Substitutions in a minibinder against a Roseivivax acyl-CoA transferase

The target is an acyl-CoA transferase from Roseivivax, possibly a single domain of it.

Target sequence: MPTRHEAITRALVEALAPLAAEVHREADLPEIVPPESLVNVVPEDPEEIEQRLGTGVRDYARAYTLELVVQDPEPAARAAALDALVVAVATALHGQRFGGLVDFLRLSAPQDTDTVPMEGAASLTGAVVTVTAFYETPDNPMETF

Starting binder sequence: NKYIKEIIKILEFYISDAIDVARRMMKRVEKAIEKNKGDPEKAAKESRKVMRFYKLFFMYVFGNHSERIEKVIKKMQ

Every structure and change in binding described here is predicted by computation, not measured.

The first candidate combines Leu56→Ala and Glu67→Ile in the binder's second helix. Leu56 rests against the target's Leu38, Asn40, Glu67 and Val69, while the binder's own Glu67 only grazes target Ile32 and Val33. Carrying both, the binder is probably weaker than the starting design, which remains the best design so far. Ile67 meets Val33, but Ala56 hardly reaches Leu38 and Val69, so lost packing may be responsible.

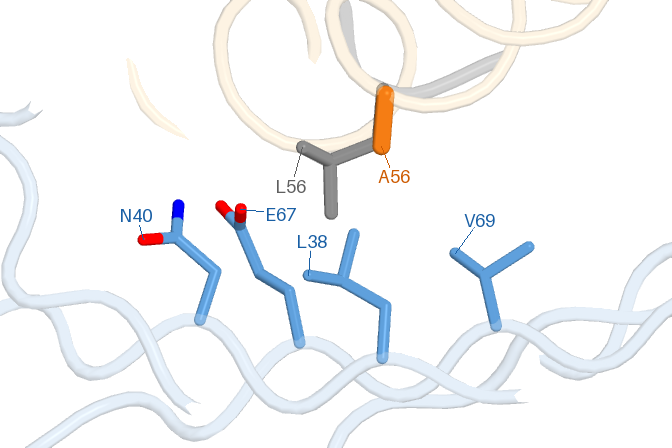
Leu56→Ala beside target Leu38, Asn40, Glu67 and Val69, with the old side chain gray, the new one orange and target residues blue. In every panel, a dashed line is a polar contact in that particular model; the text goes by what most predictions agree on, which may be fewer bonds.

Phe57→Asp replaces a second-helix ring lying on target Val116, Leu124, Thr125 and Gly126. For predicted binding, this is highly detrimental. No reliable bound arrangement emerges, plausibly because a small, charged side chain is costly to bury on a greasy surface.

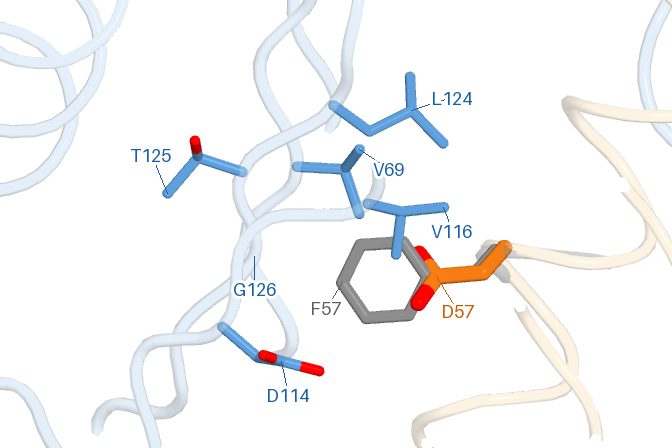
Phe57→Asp near target Val116, Leu124, Thr125 and Gly126.

Arg24→Tyr comes with Met59→Leu. Arg24, in the first helix, forms a salt bridge with target Asp114, hydrogen-bonds to the Thr115 backbone and touches Val116; Met59 covers target Leu29 and Pro30. The pair makes for a worse binder in the model. Tyr24 lies on Val116 and Pro117 without the polar links, and Leu59 keeps only Leu29. Either loss could matter, even though binder Arg28 now pairs with Asp114.

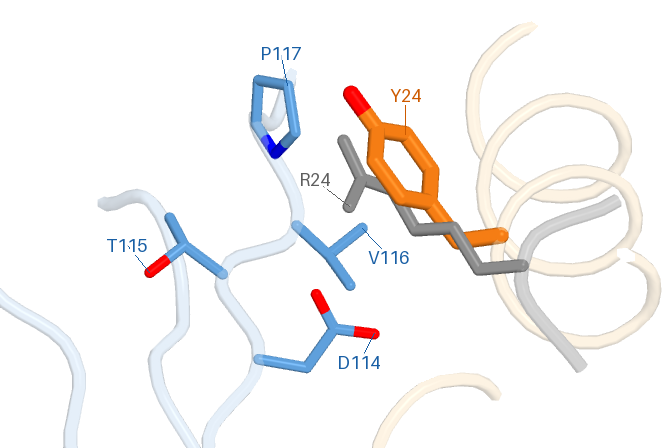
Arg24→Tyr near target Asp114, Thr115, Val116 and Pro117.

Lys49→Arg alters a second-helix residue that only brushes target Glu44 and Glu67. Predicted binding holds about steady, and the substitution is not kept. Arg49 gains a salt bridge to Glu44, but small losses at binder Arg28 and Leu56 may offset it.

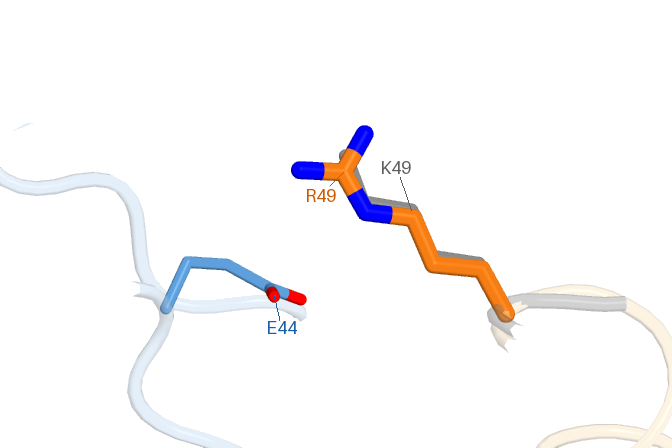
Lys49→Arg beside target Glu44.

Leu56→Tyr puts a large ring where leucine meets target Leu38, Asn40, Glu67 and Val69. The computed verdict is strongly detrimental. The complex cannot be modelled with confidence, which suggests tyrosine is too bulky for this space.

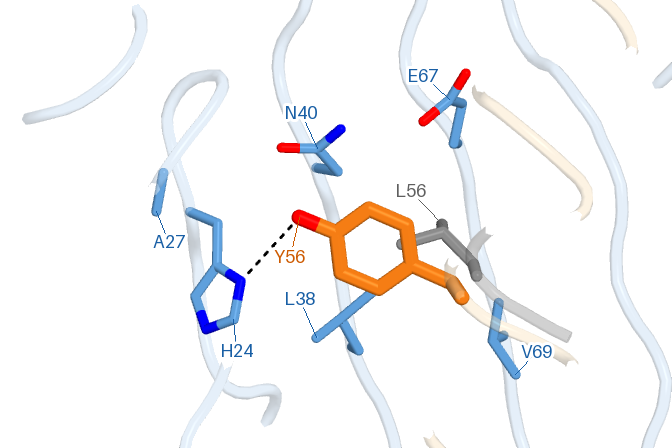
Leu56→Tyr among target Leu38, Asn40, Glu67 and Val69.

Tyr60→Thr shortens a second-helix residue that spans target Pro34, Pro35, Val69, Gln71 and Leu124 and hydrogen-bonds to the Pro35 backbone. Introduced into the best design so far, it produces a large predicted loss in binding. The binder's placement becomes uncertain; threonine presumably cannot bridge so wide a patch.

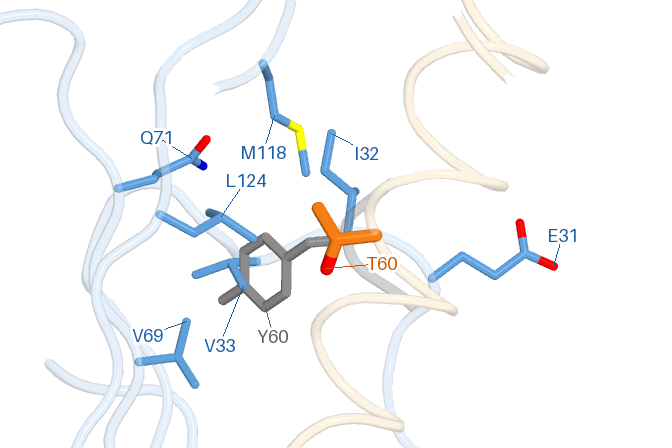
Tyr60→Thr near target Val69, Gln71 and Leu124.

Phe53→Asn changes a second-helix residue that sits on target Glu67, Gly126, Ala127 and Val128, with a backbone hydrogen bond to Glu67. With asparagine, the binder is probably weaker than the best design so far. Only the packing on Glu67 survives, so the ring's broad cover of the target's strands seems to matter.

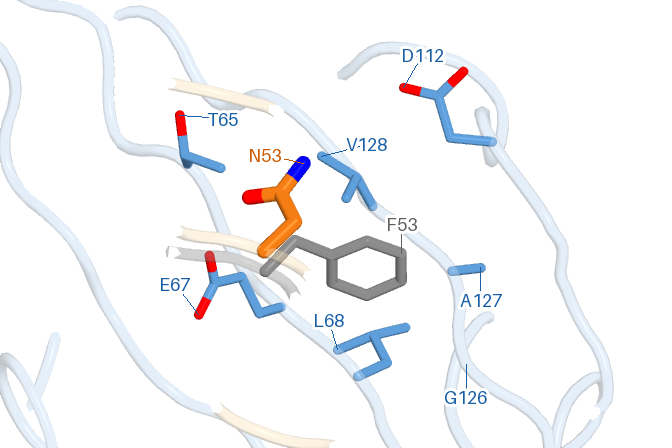
Phe53→Asn near target Glu67, Gly126, Ala127 and Val128.

Phe53→Leu offers the same patch a nonpolar side chain without a ring. As far as modelled binding goes, it is detrimental. Leu53 reaches target Glu67 and Val128 but loses Gly126, Ala127 and the hydrogen bond. Greasiness alone appears insufficient here.

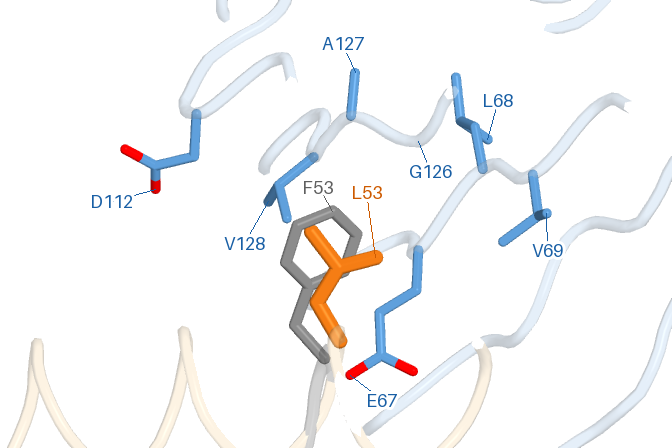
Phe53→Leu near target Glu67, Gly126, Ala127 and Val128.

Leu56→His brings a small polar ring to leucine's place among target Leu38, Asn40, Glu67 and Val69. It makes for an essentially unchanged binder in the prediction and is set aside. His56 keeps all four neighbours and hydrogen-bonds to Glu67. Compact size may count for more than strict hydrophobicity at this partly polar site.

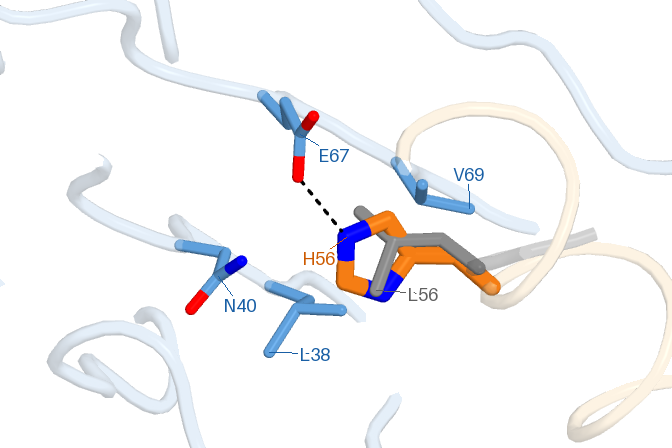
Leu56→His among target Leu38, Asn40, Glu67 and Val69.

Phe53→Met and Leu56→Met together replace the ring over the target's Gly126 to Val128 and the leucine beside its Leu38 and Val69. Computed binding deteriorates. Met53 retains only Gly126 and Ala127, and Met56 only Leu38 and Asn40. These flexible chains seem to fit less fully, though their effects cannot be separated.

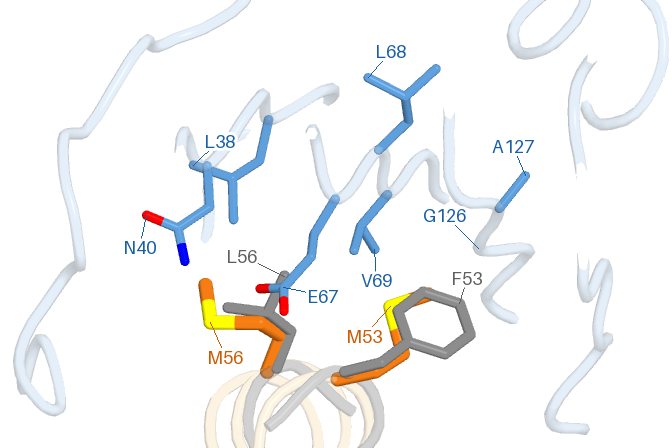
Phe53→Met and Leu56→Met near target Leu38, Asn40, Glu67, Gly126 and Ala127.

Arg24→Phe and Arg52→Met remove two positive charges. Arg24 pairs with target Asp114, while Arg52, in the second helix, pairs with target Glu44 and Glu67 and leans on Val42. The prediction is unfavorable. Phe24 settles on Val116 and Pro117, and Met52 scarcely meets Glu67. Binder Arg28 again picks up Asp114, but the acidic surface probably misses one or both arginines.

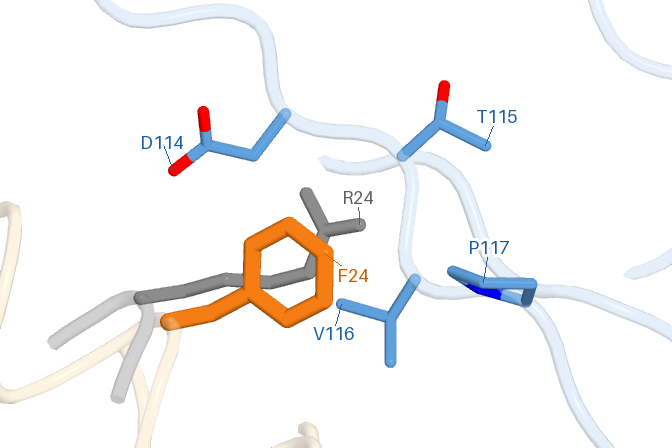
Arg24→Phe near target Asp114, Thr115, Val116 and Pro117.

Phe53→Tyr adds a hydroxyl to the ring over target Gly126 to Val128, and the accompanying Lys55→Thr removes a hydrogen bond to the target's Ala27 backbone. They produce no net change in predicted binding, and neither is kept. Tyr53 preserves phenylalanine's contacts and adds hydrogen bonds to the backbone of Asp112, Gly126 and Ala127, while Thr55 has no lasting contact. A gain and a loss may cancel, or both may be minor.

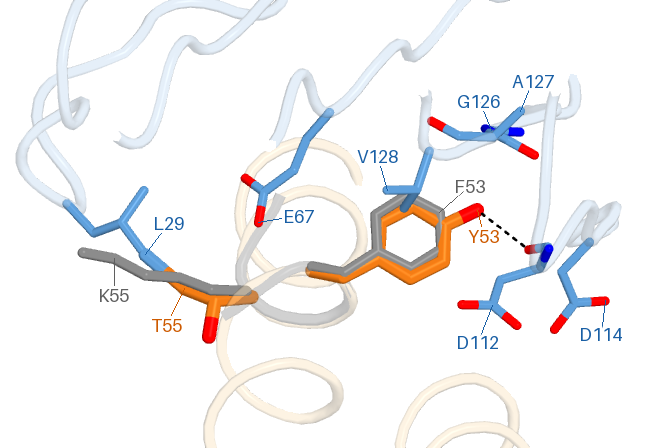
Phe53→Tyr and Lys55→Thr with target Leu29, Glu67, Asp112, Gly126 and Ala127.

Phe13→Leu is paired with Lys45→Arg. Phe13, in the first helix, touches target Glu119, and Lys45, in the second, skims target Glu47. The binder is probably no different in strength, so the best design so far stands. Leu13 still touches Glu119 and Arg45 finds no stable partner, suggesting neither original side chain is essential.

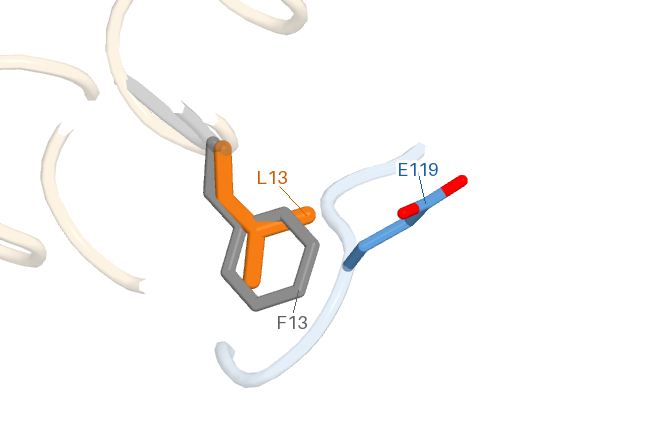
Phe13→Leu beside target Glu119.

Lys49→His and Arg52→Val change the lysine that brushes target Glu44 and the arginine that bridges target Glu44 and Glu67. For expected binding, the combination is detrimental. His49 hydrogen-bonds to Glu44 and binder Lys55 gains a salt bridge to target Asp28, but Val52 hardly reaches Val42 or Glu67. Losing Arg52's salt bridges is a likely cause, although it is never replaced alone.

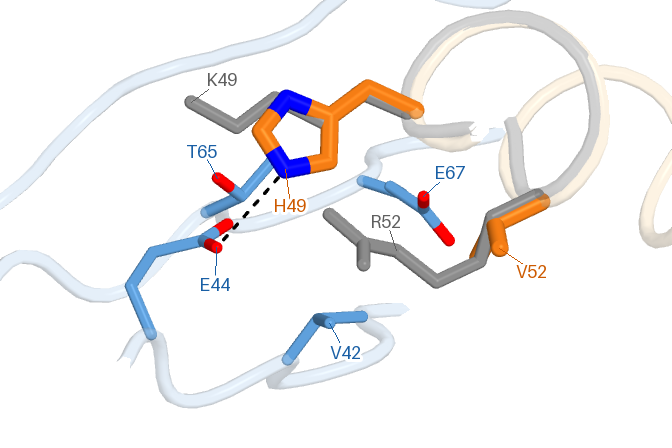
Arg52→Val and Lys49→His near target Val42, Glu44 and Glu67.

Val21→Leu enlarges a first-helix residue just within reach of target Val116, while Tyr60→Val removes the ring stretching from target Pro34 to Leu124. Together they make for a worse predicted binder. Leu21 now packs against Val116, but Val60 holds only Leu124. As with threonine, a short side chain at 60 seems to leave too much uncovered.

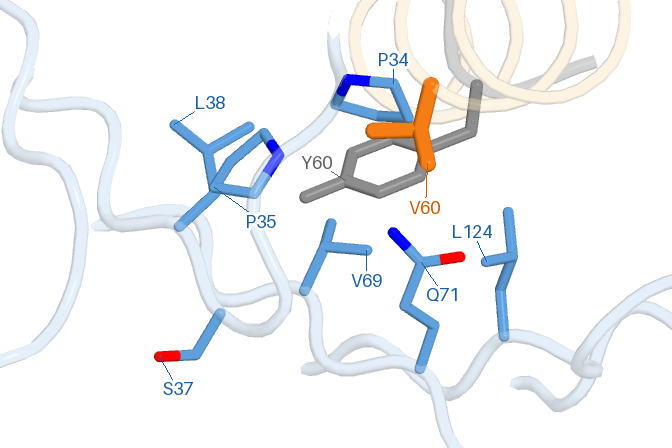
Tyr60→Val near target Pro34, Pro35, Val69, Gln71 and Leu124.

Phe13→Asp and Ser16→Lys introduce opposite charges in the first helix, where Phe13 touches target Glu119 and Ser16 has no regular partner. Predicted binding improves, and both are carried forward in the new best design so far. Lys16 packs against Glu119 and forms a salt bridge with it, while Asp13 stays against Glu119 despite their like charges. The bridge may outweigh that repulsion, but neither substitution is tested alone.

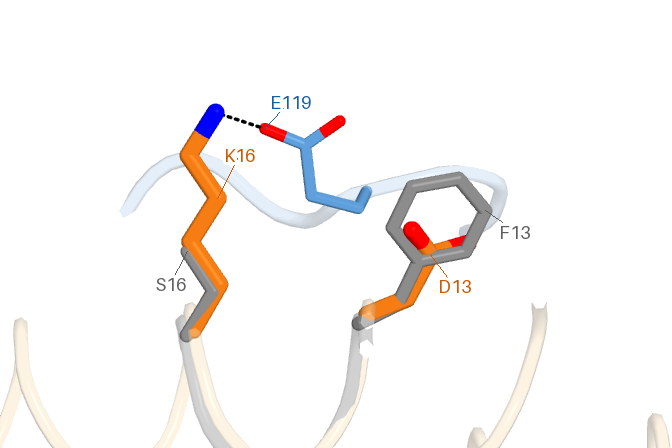
Phe13→Asp and Ser16→Lys beside target Glu119.

Ile19→Gln, added to that design, changes a first-helix residue with no persistent target contact. The computed verdict is beneficial, and it too is kept. Gln19 also stays clear of the target, though binder Phe57 regains its original contact with target Thr125. The contacts do not really explain the gain.

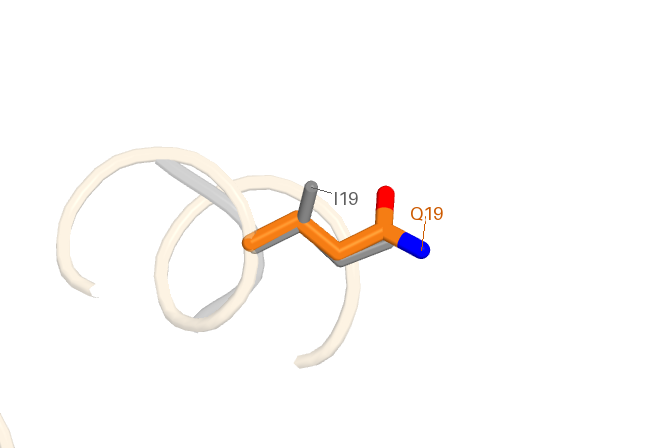
Ile19→Gln, with no target residue close enough to be drawn.

Asn64→Met replaces a second-helix residue that hydrogen-bonds to target Gln71 and nestles against Pro34, Met118 and Ala121. It produces a large loss in predicted binding and is dropped. Met64 touches Gln71, Met118, Ala121 and Ala122 but gives up the hydrogen bond and Pro34. The site may need a short polar side chain.

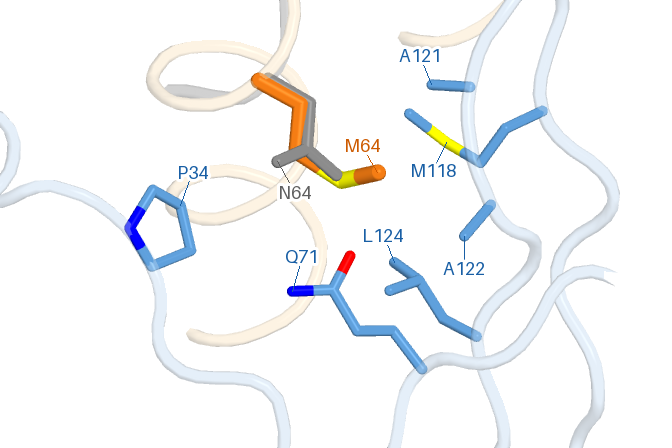
Asn64→Met among target Pro34, Gln71, Met118, Ala121 and Ala122.

The best design overall carries Phe13→Asp, Ser16→Lys and Ile19→Gln. It is predicted to bind far better than the starting design, with a confidently modelled interface, although in this model Lys16 touches target Glu119 without the salt bridge.

Final binder sequence: NKYIKEIIKILEDYIKDAQDVARRMMKRVEKAIEKNKGDPEKAAKESRKVMRFYKLFFMYVFGNHSERIEKVIKKMQ

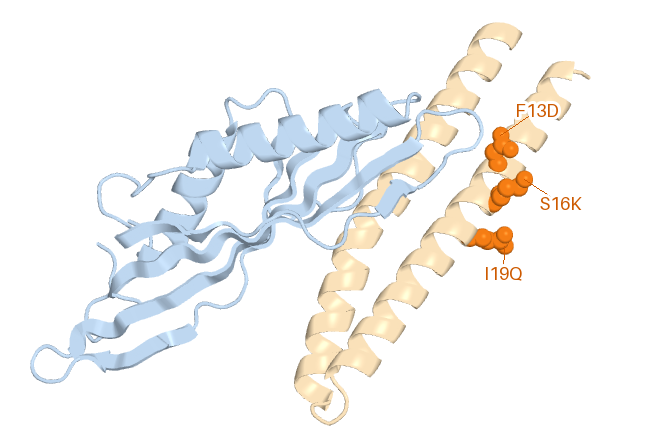
The whole final complex, with the target pale blue, the binder pale orange and side chains that differ from the start as orange spheres.

The predictions favor keeping the core of the binder's second helix: an aromatic ring at 53 over target Gly126 to Val128, phenylalanine at 57 on Val116 and Leu124, and tyrosine at 60 reaching Pro35. Position 56 suits a compact leucine or histidine, and 64 an asparagine bonded to target Gln71.

Around that core, they favor positive charges facing the target's acids: Arg24 at Asp114, Arg52 at Glu44 and Glu67, and Lys16, introduced with Asp13, at Glu119. This evidence comes from paired substitutions and is less certain. Glutamine is preferred at 19, away from the interface.

The predictions argue against non-aromatic side chains at 53, aspartate at 57, short side chains at 60, tyrosine at 56, methionine at 64, and trading Arg24 or Arg52 for uncharged residues.